Tuning a nanobody against a putative pyridoxamine 5'-phosphate oxidase domain

An arginine on a beta strand stood out at this site, a positive charge in the company of glutamates and hydrophobic side chains. It belonged to our target, a protein from Actinomycetota containing a putative pyridoxamine 5'-phosphate oxidase domain.

The target sequence was: MAQVIEENGELVIRLSLREKIFALHGNPRAKAVDLIATTESENPWSKEVLRGVRAPGTGIPYLVLLGTMRFKSGKDFTAIYKRGPVRIYEFKAGEFKRWVVSI

The starting binder was a nanobody of 125 residues: EVQLVESGGGVVQPGGSLRLSCAASGFGSDAYYYYWYRQAAGIERELIAYIDNRRNTKYVDSVKGRFTISRDNSENTMYLQMNSLRAEDTGLYYCARGIGFSRNRPPSESEISHWGQGTLVTVSS

Computed backbone of the complex, before any changes:
């Protein structure tokens, strides 16, 4: 399961090798100074949480959503497993607007 | 560099009260979770309380009802109000902060981003 850590002024989603393969992405990184908010959601499989379309990555509704979600103004990285809660990390800059990660 | 500095420790009689403070320098404190750990002599430090970025709190059973954690994001400061203190509460109290962990377990130490230096609490009797 993906784990978010902070090291050397960066936030990192630690992905296993299998997770990197299914996400078609290495460990996402963001500067800690760019983190502006964290929130939690009990219903990650909802339009309130998920936005855009998956490209690239792996998705099976209600089981896994692992990879990039793209929309008009940017992209989010998701690492969502089953129906459990997620934490949403919001950034002011960097590769992804948000990370959505099962907790 | 983010630094966490605890204060407010001291010597108190059983049944007394103390208020610990943890001042954080740096950025993004509203987005982080804050933790109080304690370490009695000869044992590993243990998580005793935390407060998330929405001010929801959780406590271990041994302090529940006696200790209250709070945070003032405008001053980047977290507090631990300790009431009804007992001899077994004696120890070194650390504040810590981190960004991600499972709700249903304590954070691993790798999930803690920053630690304070600790403040000593002695409950004499």
């Amino acid at each position: 399961m993906a784990q978010v850590i902070e090291e050397n002024g960066e936030l990192v989603i630690r992905l296993s090798l299998r997770e990197k393969i299914f996400a078609l992405h290495g460990n996402p990184r963001a500067k800690a100074v760019d983190l502006i908010a964290t929130t939690e959601s009990e219903n990650p499989w909802s339009k309130e949480v998920l936005r855009g379309v998956r490209a690239p990555g792996t998705g099976i509704p209600y089981l896994v959503l692992l990879g990039t979600m793209r929309f008009k103004s940017g992209k989010d990285f998701t690492a969502i497993y089953k129906r459990g809660p997620v934490r949403i990390y919001e950034f002011k800059a960097g590769e992804f607007k948000r990370w959505v990660v099962s907790i | 560099e983010v630094q966490l500095v605890e204060s407010g420790g001291g010597v108190v009689q059983p049944g007394g009260s103390l208020r610990l403070s943890c001042a954080a320098s740096g950025f993004g404190s509203d987005a982080y979770y804050y933790y109080w750990y304690r370490q009695a002599a000869g044992i590993e430090r243990e998580l005793i309380a935390y407060i998330d970025n929405r001010r929801n709190t959780k406590y271990v059973d041994s302090v529940k009802g006696r200790f209250t954690i709070s945070r003032d994001n405008s001053e980047n400061t977290m507090y631990l109000q300790m009431n009804s203190l007992r001899a077994e509460d004696t120890g070194l109290y650390y504040c810590a902060r981190g960004i991600g962990f499972s709700r249903n377990r304590p954070p691993s130490e790798s999930e803690i981003s920053h630690w304070g230096q600790g403040t000593l609490v002695t409950v004499s009797s």

Every structure and every effect on binding here came from a predictive model, and none was measured in a laboratory. Residues were numbered sequentially along each chain, without an antibody numbering scheme.

That arginine was R87, and at the start it hydrogen bonded to the binder's Y33 and to the backbone of its F101. In the binder's first recognition loop, CDR1, F27 rested on the target's helical A32 and V33. In CDR3, I99 lay against target L11, L35 and Y89, while R103 formed salt bridges with target E40 and E42. Each mutant was built on the running best, the top design up to that point.

The first mutant combined A31S and N104R, and this form was predicted to grip the target more tightly. In CDR1, alanine had leaned on target L35 and A37 and bonded to T38 through its backbone, whereas serine, with its small hydroxyl, sat against T38 and hydrogen bonded to it. In CDR3, N104 had no steady partner, and arginine grazed target M1, G84, P85 and I103. Meanwhile, binder N53 lost its bond to the backbone of target T38, and I99 left target Y89. Neither mutation could be credited alone, and both were carried forward.

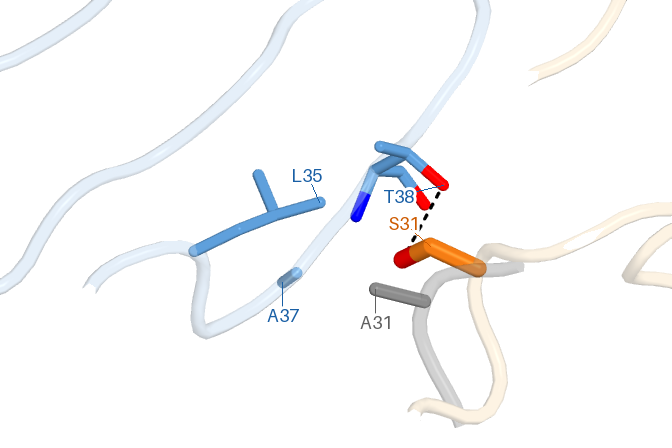
A31S beside target L35, A37 and T38, with the old side chain in gray, the new one in orange and target residues in blue. Dashes in these pictures mark polar contacts in a single prediction; a bond that most other predictions lack is treated as absent in the text.

Predicted binding after S102Y was far weaker. This CDR3 serine had only brushed target I103, and the tyrosine mutant could not be placed on the target with confidence. Perhaps there was too little room for a ring. Serine stayed.

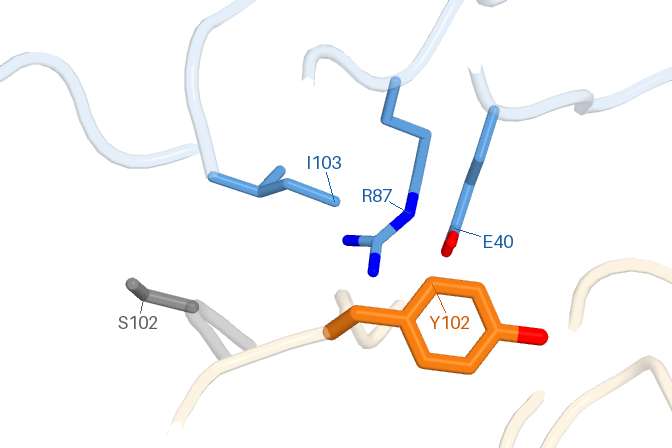
S102Y laid onto the earlier design's pose, with target E40, R87 and I103.

With I99E in place, the binder was expected to underperform the running best by a wide margin. Isoleucine had nestled against target V4, I5 and L11, and glutamate gave no reliable complex. The likely cost was burying a charge against hydrophobic strand residues, and isoleucine was kept.

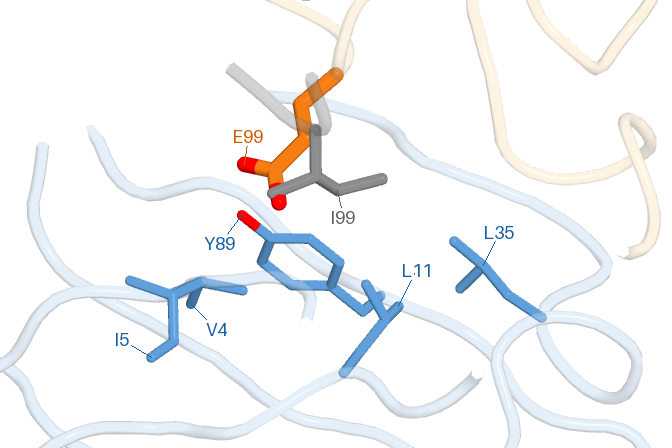
I99E with target V4, I5, L11, L35 and Y89.

The R105T mutant was modelled as a far worse binder than the running best. This CDR3 arginine had merely skimmed target Q3, yet threonine left the binder without a convincing position. So light a contact did not explain so large a loss. Arginine stayed.

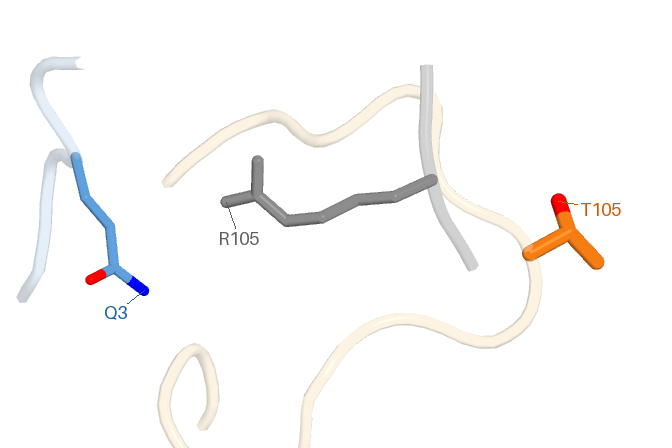
R105T laid onto the earlier design's pose, with target Q3.

When S31W and R104V were introduced into the running best, predicted binding was weakened. S31 had hydrogen bonded to target T38 and R104 had made only glancing contacts, while the mutant had no dependable placement. Tryptophan may have been too bulky, though its effect could not be separated from the valine's. Both were discarded.

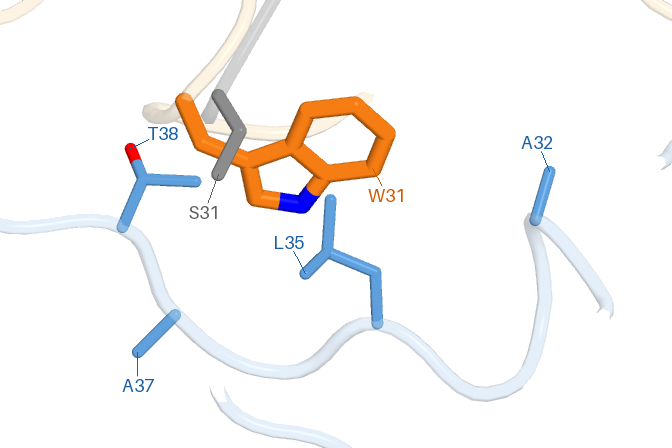
S31W with target A32, L35, A37 and T38.

The G28T mutant was predicted to associate with the target more readily, and it became the running best. Neither glycine nor threonine made steady contact from this CDR1 position, so the contacts offered no explanation. Threonine allows a backbone less freedom than glycine does and might have steadied the loop.

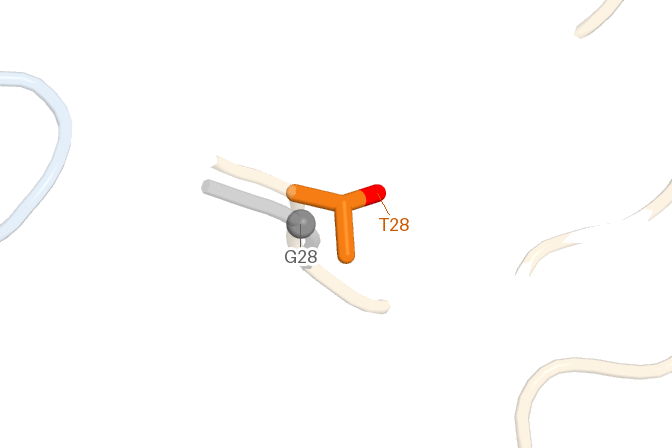
G28T, with no target residue close enough to be drawn.

The form carrying S31W and R105T was computed to grip the target far less tightly. The old residues had held target T38 and brushed Q3, respectively, and the new pair gave no trustworthy arrangement. R105T had already done heavy damage alone, so tryptophan's share was unclear. Neither was kept.

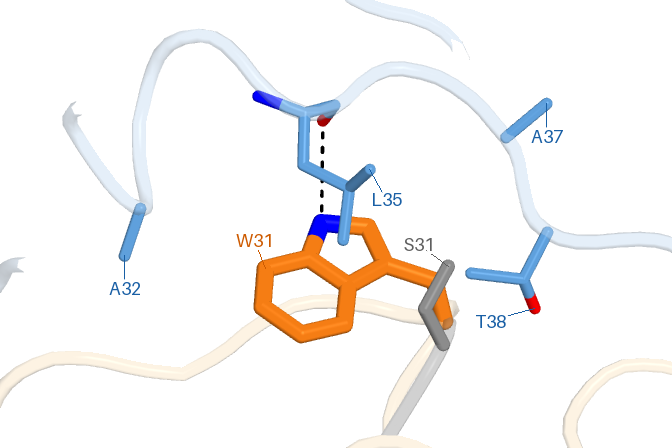
S31W, from the mutant also carrying R105T, with target A32, L35, A37 and T38.

Modelled binding after R54S was weaker. Neither side chain at this CDR2 position touched the target steadily, leaving the result unexplained by contacts. One possibility was that arginine felt a longer-range attraction to target E40. R54 remained.

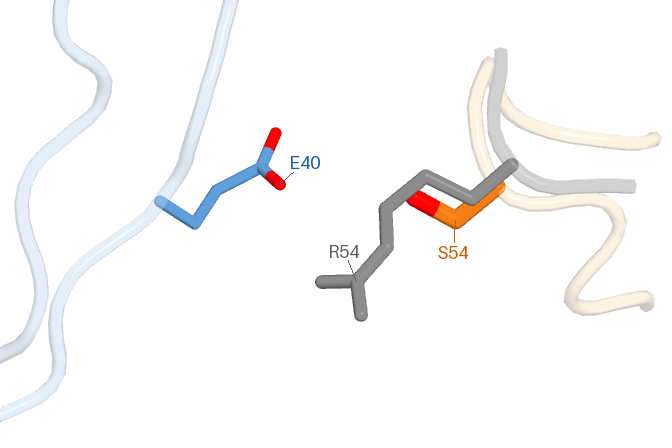
R54S with target E40.

With R105Y in place, the binder was predicted to fall short of the running best. Arginine's faint touch on target Q3 disappeared and tyrosine found no steady partner, although binder I99 gained contact with target L35. Since both a small polar residue and an aromatic one had fared worse here, arginine may have mattered for its charge or for the shape of the loop. It was retained.

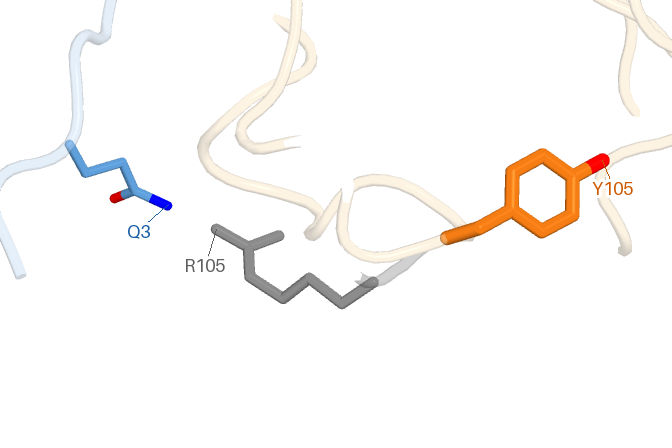
R105Y with target Q3.

The mutant with F101V and S113D was, by prediction, a far worse binder than the running best. In CDR3, F101 had bonded to target R87 through its backbone and S113 had rested against target E6, but the mutant could not be positioned reliably. Aspartate may have repelled E6, or valine may have disturbed the loop. Both were dropped.

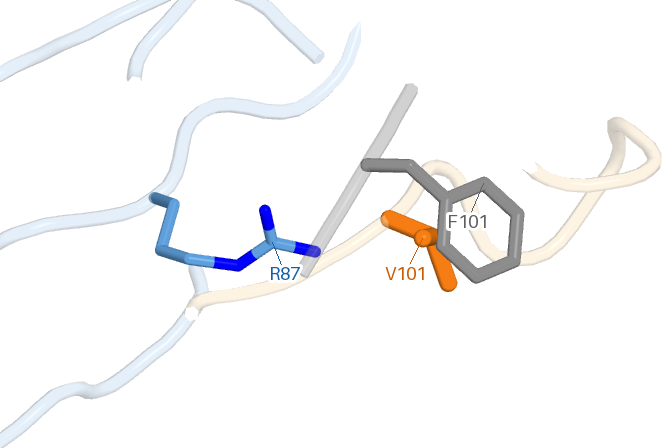
F101V laid onto the earlier design's pose, with target R87.

Introducing S31M and F101D greatly weakened computed binding. Methionine traded serine's hold on target T38 for contact with L35 and I36. Aspartate lost the backbone bond to target R87 and sat near the like charge of E40. The whole binder shifted, with Y33 losing its bond to target R87, N53 its bond to target T38, and I99 its contact with target L11. Bulk at 31 and repulsion at 101 were both plausible causes, and the running best stood.

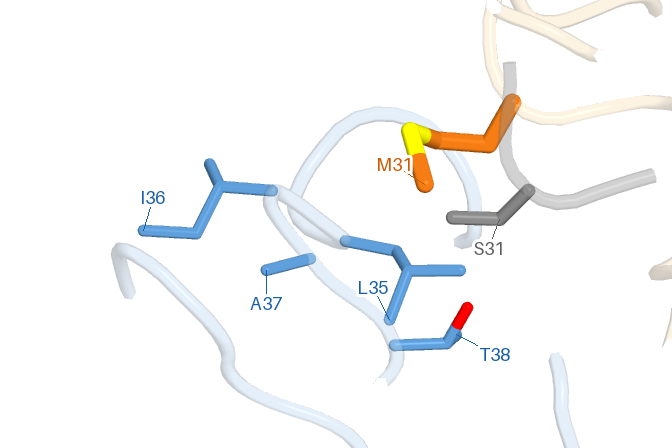
S31M with target L35, I36, A37 and T38.

The mutant with N53F and S110E was expected to associate more readily than the running best. In CDR2, asparagine's hydrogen bond to target T38 gave way to a phenyl ring lying along T38, T39 and E40, a stretch of strand whose polar side chains also offered carbon surface. In CDR3, serine's bond to target Q3 was exchanged for a salt bridge from glutamate to target R14. Binder S31 shifted its packing from target T38 to L35, and I99 gained contact with target I5. Either mutation could have helped, and both went forward.

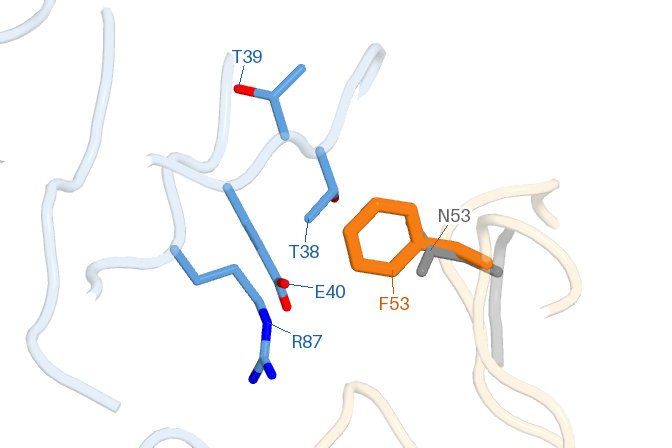
N53F with target T38, T39, E40 and R87.

The form with S31A and F53D was predicted to hold the target less tightly. Alanine gave up serine's bond to target T38 and contact with L35, instead resting on T38 and bonding to R87 through its backbone. Aspartate replaced the ring's packing with a hydrogen bond to target T38 and a salt bridge to R87, but came close to the negative E40. Binder Y33 and I99 gained contact with target R87 and L35, respectively, while F101 lost its backbone bond to R87 and S102 lost a bond to the backbone of target I103. The gains apparently did not cover the losses, and neither mutation was kept.

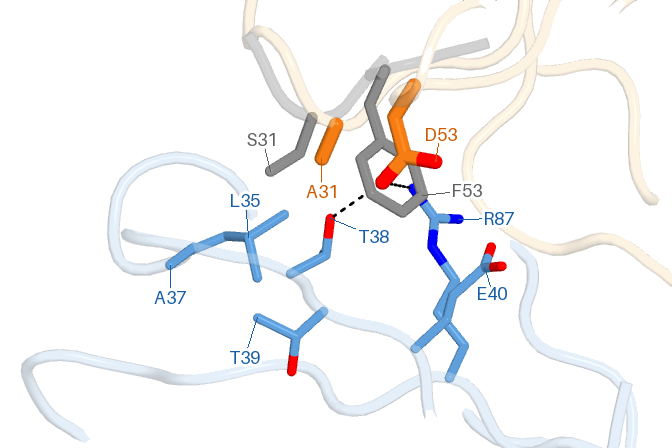
F53D and S31A with target L35, A37, T38, T39, E40 and R87.

Computed binding after F53D and E110S was weaker. Aspartate again exchanged ring packing for bonds to target T38 and R87, close to E40, while serine gave up the salt bridge to target R14 and only grazed Q3 and I5. Binder S31 moved from target L35 onto T38, and the backbones of S31 and I99 bonded to target R87, but F101 and S102 lost the same bonds as before. The repeated pattern cast suspicion on F53D, although it had not been tested alone. This pair was also set aside.

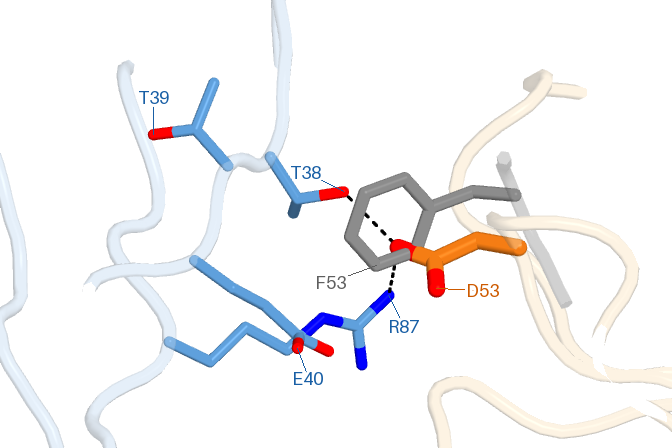
F53D with target T38, T39, E40 and R87.

With F101H in place, the binder was predicted to outperform the running best, and the mutation was kept. Histidine made the same backbone bond to target R87 as phenylalanine had, so the contacts did not account for the gain. A more polar ring may have suited the charged surroundings while preserving a flat shape that valine and aspartate lacked.

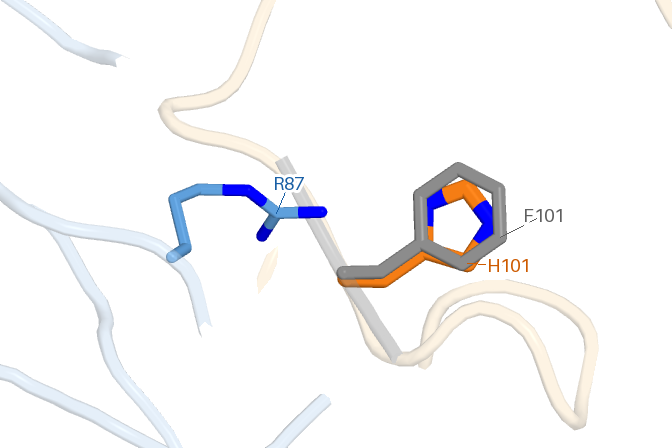
F101H with target R87.

The mutant with F53Y and E111L was modelled as a far worse binder than the running best. Tyrosine hydrogen bonded to target E40 and lay against E40 and R87, leaving T38 and T39. In CDR3, leucine still touched target Q3 but could not make glutamate's hydrogen bond, and binder S108 lost its bond to Q3 too. The displaced ring, the loss of polar partners for Q3, or both could have been responsible. Neither mutation was adopted.

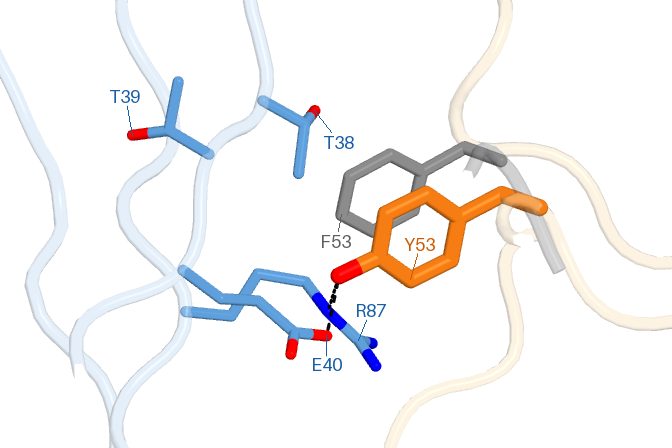
F53Y with target T38, T39, E40 and R87.

The best design overall therefore carried G28T, A31S, N53F, F101H, N104R and S110E. It was predicted to bind far better than the starting nanobody, and its interface was modelled with confidence.

Its sequence was: EVQLVESGGGVVQPGGSLRLSCAASGFTSDSYYYYWYRQAAGIERELIAYIDFRRNTKYVDSVKGRFTISRDNSENTMYLQMNSLRAEDTGLYYCARGIGHSRRRPPSEEEISHWGQGTLVTVSS

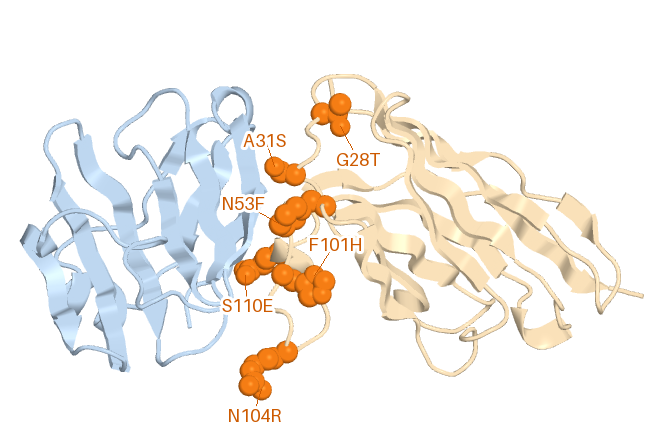
The whole final complex, with the target in pale blue, the binder in pale orange and the side chains that differ from the start as orange spheres.

So what did this target want from a binder? The predictions favored a hydrophobic side chain at 99 against target V4, I5 and L11, histidine at 101 with its backbone bonded to target R87, and a small serine at 102 beside target I103. On the less certain evidence of paired mutations, they favored a small hydrogen bonding residue at 31 for target T38, phenylalanine at 53 along target T38 to E40, and glutamates at 110 and 111 for target R14 and Q3. Binder F27, Y32, Y33 and R103 also carried the interface, though they were never varied. Threonine at 28 and arginines at 54 and 105 were preferred despite little or no contact.

The predictions disfavored a negative charge at 99, a large ring at 102 and the replacement of those arginines. Designs also fared worse in the model when they included bulk at 31, tyrosine at 53 together with leucine at 111, or aspartate at 53, 101 or 113, within reach of the target's own glutamates.